Client: The site I want to bind mixes acidic side chains with small hydrophobic patches and exposed backbone, so a binder has to cover nonpolar surface without leaving polar groups unpaired. The target is a HicB-like antitoxin domain-containing protein from Alphaproteobacteria, and the binder is a nanobody.

Target sequence: MATVIALIHRDEGSDYGISFPDFPGCVSGGATLEDAFRRGRETLAAHVEALVEDDEGLPAVRSLDALKADLALAEDFADAELIGAIEVELPGKSKRINVSLEERLLERIDRRAQSLGLNRSAYLAEAARREMGG

Starting nanobody: ELQLVESGGGLVQAGGSLTVSCAASGFSIRVYLVGWSRQAPGKERELVAYIGFLDYIKYEDTVKGRFTISRDNAKNTLYLQMNSLKPEDTAMYYCARFRWGRGRIDYWGQGTQVTVSG

Predicted starting complex, target first:
């Protein structure tokens, strides 16, 4: 679990917008503050998954103090009506490992991965997650 | 390594249409806030439109209803379809990656010139 700082602002037409300074591009909103937080949480979780799927790096999740010290964000904080915090599950870092697999099995793994548009590592990780239920 | 390359600019008559495009490389456009800014001669750069994750789209009031922003995530390419063009739309159009709303830009391209003549 990581705690991600959110900025809440008023959008056009009295709606609430929510954004996440450490996750540029992750924006959402709602007609009420409660909807903005709920949709923001859902969008953030999906955004983290999309960053992984697209092989983007995960950003460093900074504290409120660190974010307030970032002069590039001064206008963002001045425009915010509220500052919030949302918990999200972040994936662990990838690690290099060495494995031994029977050669014909490895050929089948690579063909299946290619047919699904995955590299070997992504296919193996997905297969392991599926077997373990998650 | 990040690159944004605009194309499709040109000369068009008032009332006409034009589509500009932006090829992005070095990052996935579907997960970042991307869009268009423009700068007319002697004026400050202004936000035109942006599109974020899950198609969160925003337009500046002066182009709303006339311009349409879209993207093709498979080609990592951003588009701006401009209809009902006016001489006031004449500007250098820049593809940009935005940090957060209101036009703060992380990266931008070299631009493509759009000229609208009466």
């Amino acid at each position: 679990m990581a705690t991600v700082i959110a900025l809440i602002h008023r959008d056009e037409g009295s709606d609430y917008g929510i954004s996440f300074p450490d996750f540029p591009g992750c924006v959402s909103g709602g007609a009420t503050l409660e909807d903005a937080f709920r949709r923001g949480r859902e969008t953030l979780a999906a955004h983290v998954e999309a960053l992984v799927e697209d092989d983007e790096g995960l950003p460093a999740v900074r504290s409120l103090d660190a974010l307030k010290a970032d002069l590039a964000l001064a206008e963002d904080f001045a425009d915010a009506e509220l500052i919030g915090a949302i918990e999200v599950e972040l994936p662990g870092k990838s690690k290099r490992i060495n494995v031994s697999l029977e050669e014909r099995l490895l050929e089948r793994i690579d063909r299946r991965a290619q047919s699904l548009g995955l590299n070997r590592s992504a296919y193996l990780a997905e297969a392991a997650r599926r077997e373990m239920g998650g | 390594e990040l690159q944004l390359v605009e194309s499709g600019g040109g000369l068009v008559q008032a009332g006409g249409s034009l589509t500009v495009s932006c090829a992005a490389s070095g990052f996935s456009i579907r997960v970042y806030l991307v869009g268009w800014s423009r700068q007319a001669p002697g004026k400050e750069r202004e936000l035109v439109a942006y599109i974020g994750f899950l198609d969160y789209i925003k337009y500046e009031d002066t182009v709303k209803g006339r311009f349409t922003i879209s993207r093709d995530n498979a080609k990592n390419t951003l588009y701006l379809q401009m209809n009902s063009l006016k001489p006031e739309d004449t500007a250098m159009y820049y593809c940009a990656r935005f940090r957060w709303g209101r036009g703060r830009i992380d990266y931008w391209g070299q631009g493509t010139q759009v000229t609208v003549s009466g």

Consultant: Every structure and outcome here is computed, with no experimental measurement behind it. Numbering is sequential along each chain, not an antibody scheme.

At the start, the binder's CDR1 loop lies along the target from H47 to E56. In CDR2, F53 rests on a target helix and pairs its backbone with target G25. CDR3 reaches the region around target D70 and D76.

Client: How does R30->K/K58->G fare against the target compared with the starting design?

Consultant: It is predicted to fare about equally, so the starting design stays. Binder R30 forms salt bridges with target E53 and D54, whereas K30 finds no lasting partner. Position 58 has no steady contact either way. The pose shifts: binder S28 loses hydrogen bonds to target D54 and E56, while binder V31 and Y32 gain packing against target H47, which may compensate.

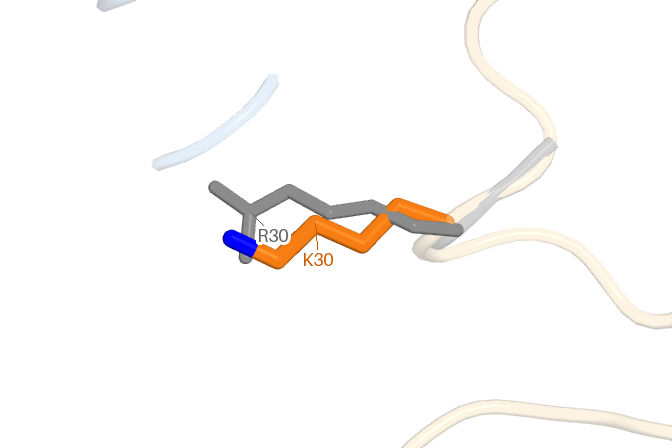
R30->K, with the old binder laid onto the new pose, the old side chain gray and the new one orange; target residues, blue in close-ups, are too distant to appear here. In every panel, a dashed line is a polar contact in that particular model; the text goes by what most predictions agree on, which may be fewer bonds.

Client: Is L33->S/Y56->V expected to outperform the starting design at binding?

Consultant: No, it is predicted to underperform by a wide margin. Binder L33 originally grazes target G25, and binder Y56 lies against target V27 and S28. The candidate cannot be placed reliably on the target, so contacts cannot say which replacement is responsible.

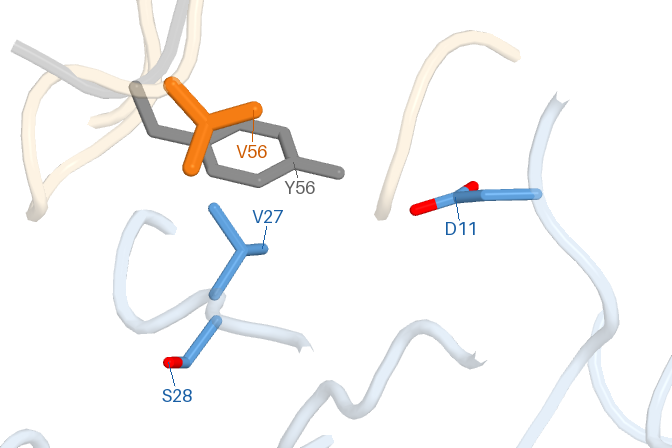
Y56->V, with the candidate laid onto the earlier pose, beside target D11, V27 and S28.

Client: Does V31->T/G52->R/F53->L/R99->K sacrifice predicted binding strength?

Consultant: Yes, predicted strength falls, and the candidate is dropped. Binder T31 keeps the backbone hydrogen bond to target H47 but loses valine's packing against target A50 and L51. Binder L53 also falls short of that A50. In a shifted pose, binder R52 meets target S28, and K99 forms a salt bridge with target D76 in place of arginine's with D70. Poorer coverage of the helix may be the cost, though no replacement is isolated.

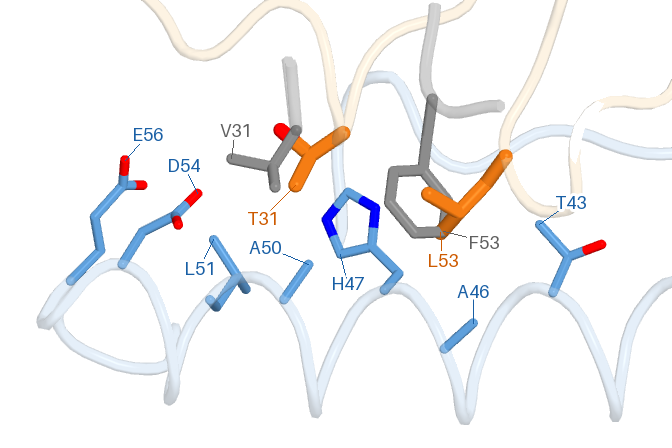
V31->T/F53->L, with target residues including A46, H47, A50 and L51.

Client: Does G52->A compromise recognition of the target?

Consultant: No, predicted recognition improves greatly, and this becomes the best design so far. The glycine in CDR2 only brushes target G25, while alanine's methyl group sits against target V27. In CDR3, W100 gains contact with target F20, P21 and L73, as binder R99 leaves L73. The methyl probably fills a small hydrophobic gap, and it may also steady the loop, since alanine allows fewer backbone conformations.

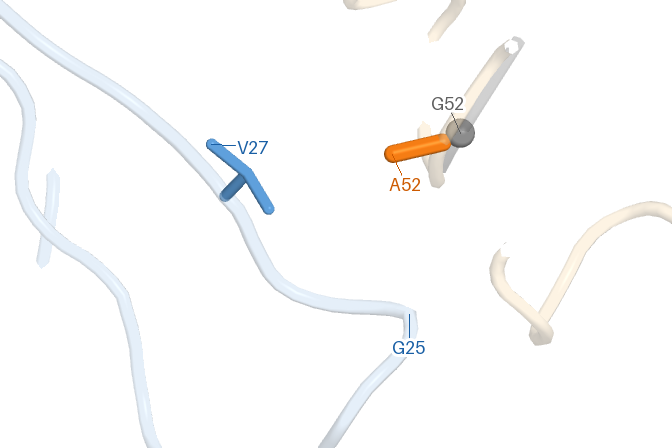
G52->A, with target G25 and V27.

Client: Evaluate the effect of adding Y56->F/F98->Y/R99->Y/W100->N on predicted affinity.

Consultant: Predicted affinity increases, and all four replacements carry forward. Binder R99 has only glancing contacts by now, but Y99 hydrogen-bonds to target R62 and D70 and lies against A72 and L73. A tyrosine hydroxyl can both donate and accept, which suits those oppositely charged neighbours.

Binder N100 trades tryptophan's broad packing for hydrogen bonds to target D76 and the backbone of A72. Binder F56 keeps target V27, and position 98 still only skims target P24. The new polar pairing is a plausible cause, but the credit belongs to the group.

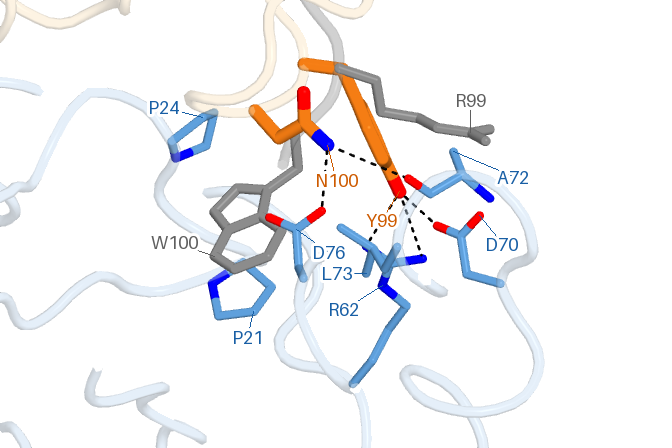
R99->Y/W100->N, with target residues including R62, D70, A72, L73 and D76.

Client: How does F27->Y/S28->Y/R30->Y/R104->F compare with the best design so far?

Consultant: It fares far worse in the predictions, with no dependable binding pose. Beforehand, binder S28 hydrogen-bonds to target D54 and E56, and R30 pairs with target E53 and D54. Binder F27 is peripheral, and R104 touches target A72. Bulky rings and the loss of two positive charges may suit this acidic surface poorly.

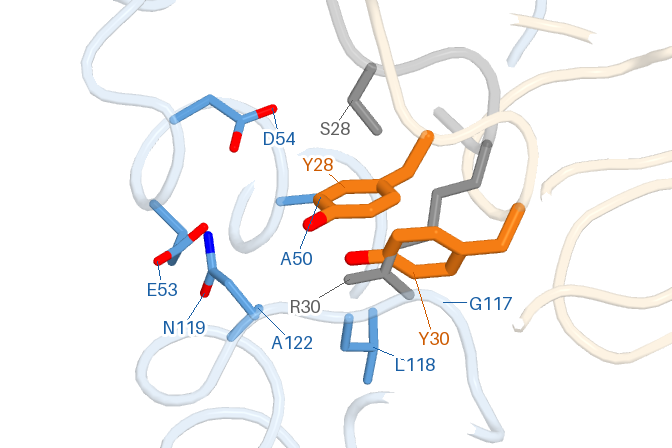
S28->Y/R30->Y, with target residues including A50, E53 and D54.

Client: Is F56->V/G101->P expected to outperform the best design so far?

Consultant: Yes, it is predicted to bind better, and both replacements are kept. Binder V56 covers target V27 as phenylalanine does. Binder P101 lightly brushes target S19, V27 and D76, where glycine has no stable contact. Such small differences hardly explain the gain. Proline may stiffen CDR3 in a useful shape, but its effect cannot be separated from valine's.

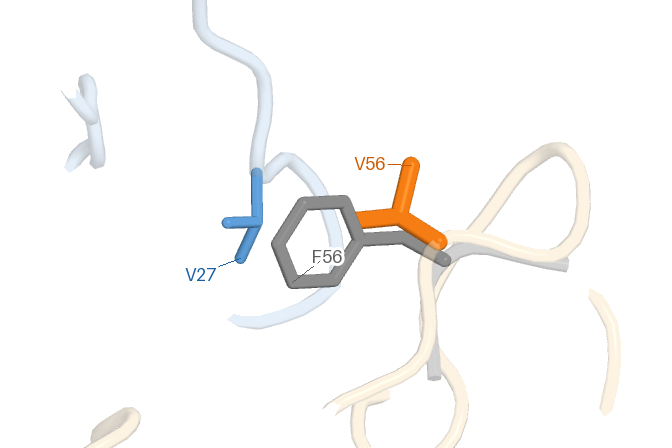
F56->V, with target V27.

Client: Does Y32->L/F53->T/N100->L/R104->F give up any modelled binding strength?

Consultant: Yes, a great deal of modelled strength is lost, and no trustworthy pose emerges. Leucine side chains cannot make the hydrogen bonds that binder Y32 offers target E56, or that N100 offers target A72 and D76. Threonine has less surface than F53 for the target helix, and position 104 loses its charge. Any of these could contribute.

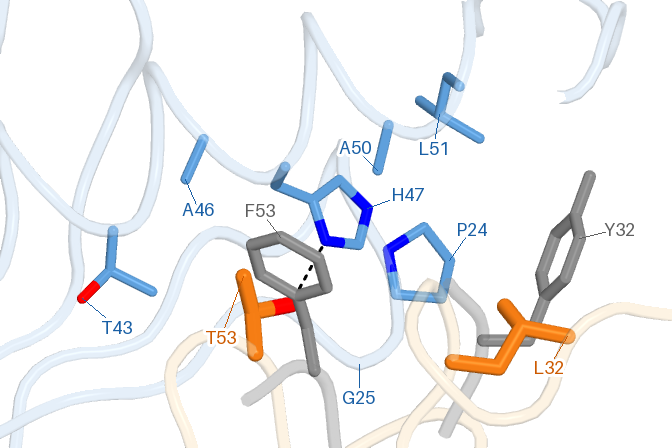
Y32->L/F53->T, with target residues including G25, A46, H47 and A50.

Client: With V31->Y/L33->Y, is recognition compromised?

Consultant: Yes, predicted recognition is severely compromised. Binder V31 fits against target A50 and L51, with a backbone hydrogen bond to H47. Y31 loses that bond but makes others to target A50 and D54, while binder Y33 spreads from target P24 onto G25 and V27. However, the pose moves, and binder S28 loses its hold on target D54 and E56. The larger rings seem to win their contacts by unseating CDR1.

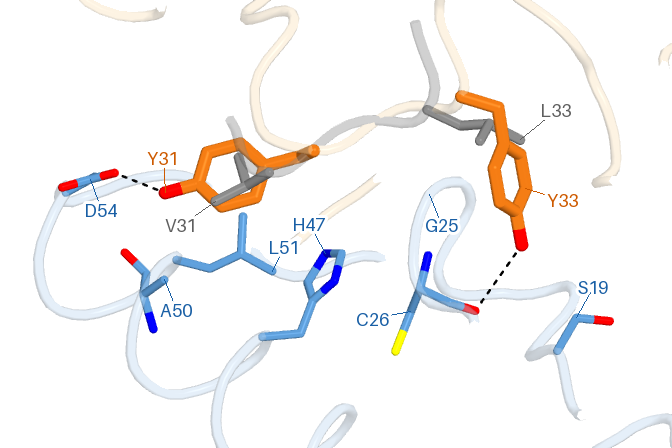
V31->Y/L33->Y, with target residues including G25, H47, A50, L51 and D54.

Client: What does L33->S alone do to computed affinity?

Consultant: Computed affinity decreases sharply. Binder L33 rests against target P24, and serine substitutes a hydrogen bond to that proline's backbone. Although binder F53 gains target T43, packing is lost between binder A52 and target V27, and between binder Y99 and target D70. A hydrogen bond apparently cannot replace leucine's nonpolar bulk here. This replacement may also account for some of the earlier loss with L33->S/Y56->V.

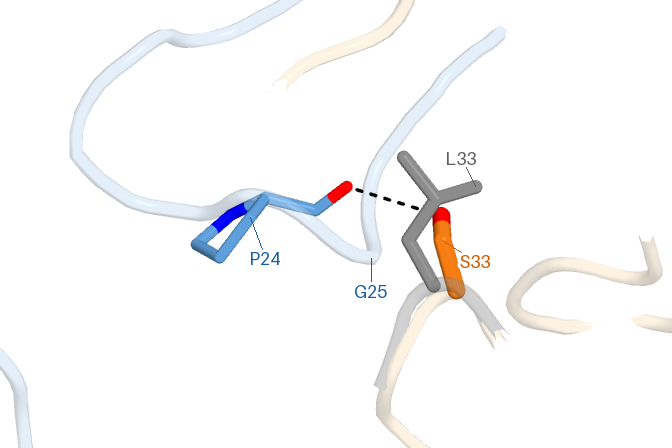
L33->S, with target P24 and G25.

Client: How does R30->W/F53->E/Y99->F/R104->I fare beside the best design so far?

Consultant: It is predicted to fare far worse, and its position on the target is uncertain. The replacements remove binder R30's charge near target E53 and D54, the Y99 hydroxyl between target R62 and D70, and the arginine beside target A72. They also put a carboxylate where binder F53 covers the helix of an already acidic site. Their separate costs are unknown.

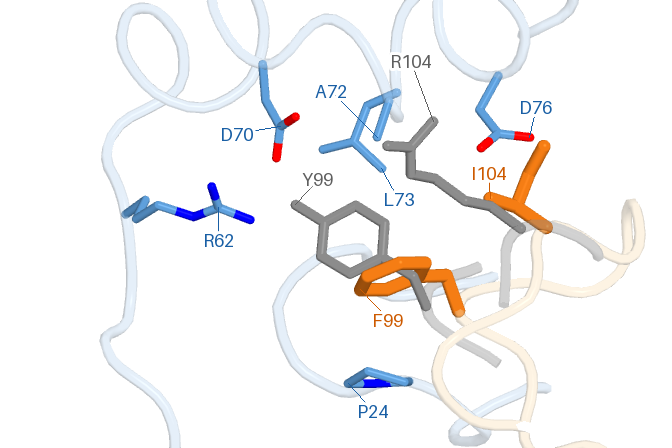
Y99->F/R104->I, with target residues including R62, D70, A72 and L73.

Client: Does F53->I/Y99->F outperform the best design so far at predicted binding?

Consultant: No, it is predicted to underperform badly. Binder I53 still touches target A46 and H47, but loses A50 and the backbone pairing with G25. Binder F99 loses tyrosine's hydrogen bonds and packing, and merely grazes target P24. Binder N100 also lets go of the target A72 backbone. Both replacements look conservative, yet each gives up specific contacts, and either could dominate the loss.

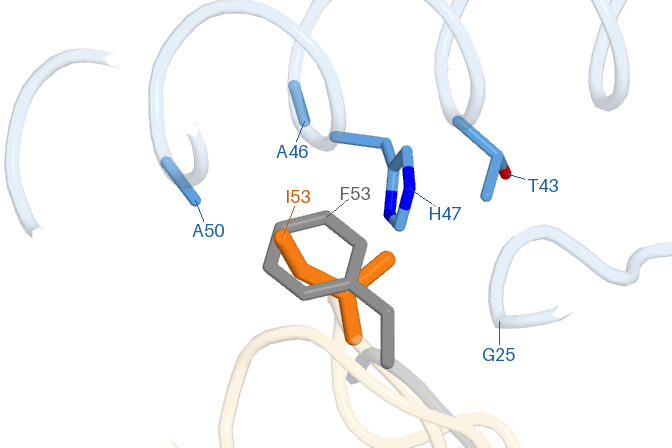
F53->I, with target G25, T43, A46, H47 and A50.

Client: Does V31->F sacrifice expected binding strength?

Consultant: Yes, expected strength drops steeply. Binder F31 spreads across target H47, A50, L51, D54 and E56, and its backbone bonds to target G25 instead of H47. The pose shifts, and binder S28 again parts from target D54 and E56. This single replacement suggests that a ring is too large here. The S28 losses may not be the whole cause, since R30->K/K58->G loses the same contacts with no clear penalty.

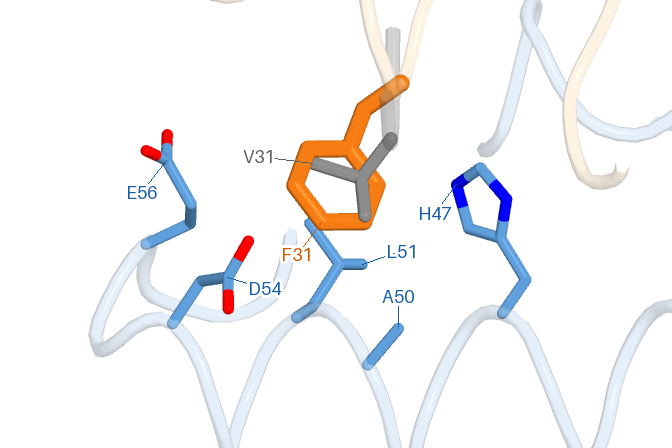
V31->F, with target H47, A50, L51, D54 and E56.

Client: Does R102->Y compromise recognition?

Consultant: No, predicted recognition is essentially unaffected, and arginine stays. Binder R102, in CDR3, forms salt bridges with target E75 and D79. Tyrosine keeps the packing against target E75 and D76 and hydrogen-bonds to target H9 and D79. Neutral polar contacts appear able to stand in for the charge pairs.

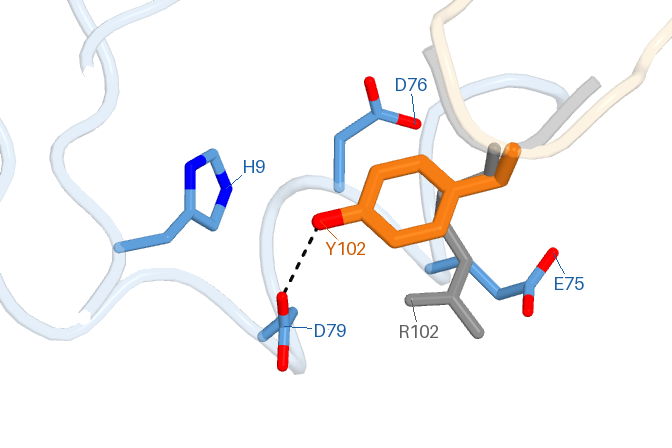
R102->Y, with target H9, E75, D76 and D79.

Client: Evaluate the effect of F27->L on predicted affinity.

Consultant: There is no discernible effect on predicted affinity, so F27 remains. Either side chain at this CDR1 position makes only marginal contact with target E56, so there is probably little at stake in exchanging them.

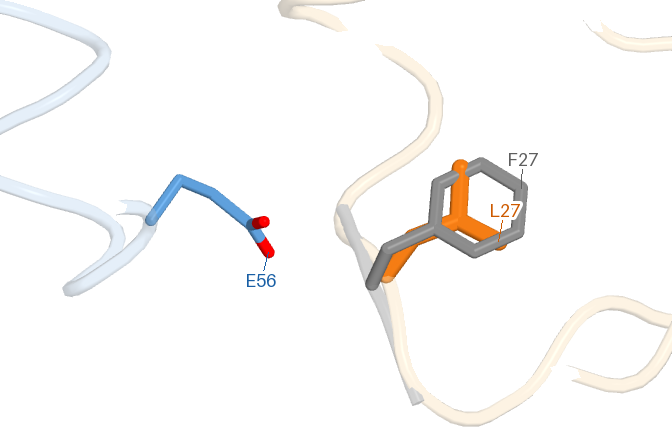
F27->L, with target E56.

Client: Briefly, how does R102->H fare relative to the best design so far?

Consultant: It is predicted to fare about equally and is not adopted. Binder H102 lies against target E75, D76 and D79, with a hydrogen bond to D79 replacing arginine's salt bridges. Like tyrosine, it suggests that this position accepts several partners for the target's carboxylates.

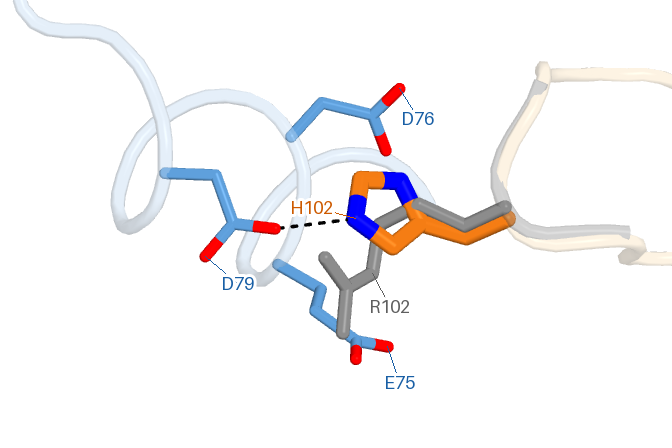
R102->H, with target E75, D76 and D79.

Client: Is F27->Y/V31->H/L33->I/R102->H expected to outperform the best design so far?

Consultant: No, its predicted binding is far poorer. Binder H31 keeps valine's contacts and adds hydrogen bonds to target H47 and D54, but binder S28 loses target D54 and E56. Binder I33 extends from target P24 to G25 and V27, Y27 has no lasting contact, and H102 bonds to target D79. Since R102->H is neutral alone, another ring at position 31 is the likeliest suspect, although this candidate does not isolate it.

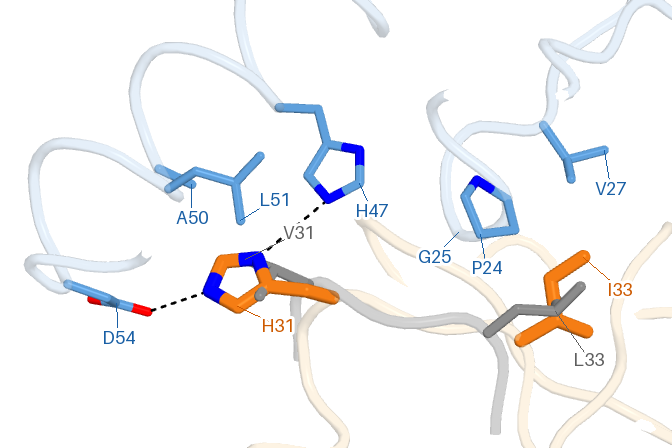
V31->H/L33->I, with target residues including P24, V27, H47 and D54.

Client: Which design comes out best overall?

Consultant: The one carrying G52->A/Y56->V/F98->Y/R99->Y/W100->N/G101->P. It is predicted to bind far better than the starting nanobody, and its interface is modelled with confidence.

Final sequence: ELQLVESGGGLVQAGGSLTVSCAASGFSIRVYLVGWSRQAPGKERELVAYIAFLDVIKYEDTVKGRFTISRDNAKNTLYLQMNSLKPEDTAMYYCARYYNPRGRIDYWGQGTQVTVSG

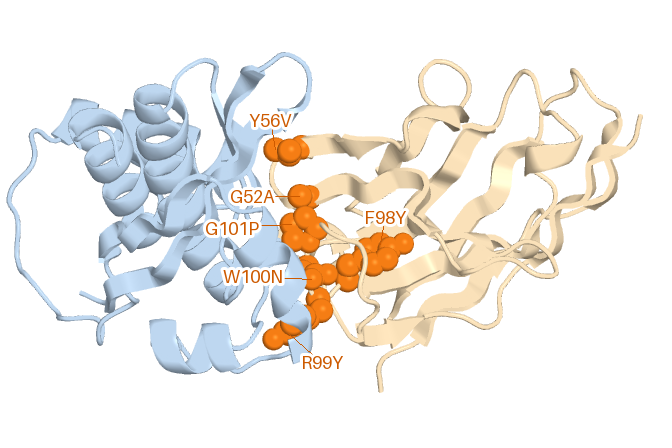
The whole final complex, with the target pale blue, the binder pale orange and the side chains that differ from the start as orange spheres.

Client: What does this target want from a binder?

Consultant: The predictions favor closely fitted nonpolar side chains in CDR1 and CDR2. Binder V31 sits on target A50 and L51, L33 on target P24, and A52 and V56 on target V27. Binder F53 covers the helix while pairing its backbone with target G25. Alanine at 52 is the only gain traced to a single replacement.

At the acidic patches, the favored design offers polar partners. Binder S28, R30 and Y32 serve the target's E53, D54 and E56 cluster, Y99 links target R62 and D70, and N100 bonds to target A72 and D76. Binder position 102 accepts arginine, tyrosine or histidine, and position 27 accepts phenylalanine or leucine.

The predictions argue against a ring at binder position 31, serine at 33, and combinations that remove F53 along with the hydrogen-bonding groups at 99 or 100. They also favor judging a replacement by the whole interface, because a side chain can gain contacts while its neighbours lose theirs.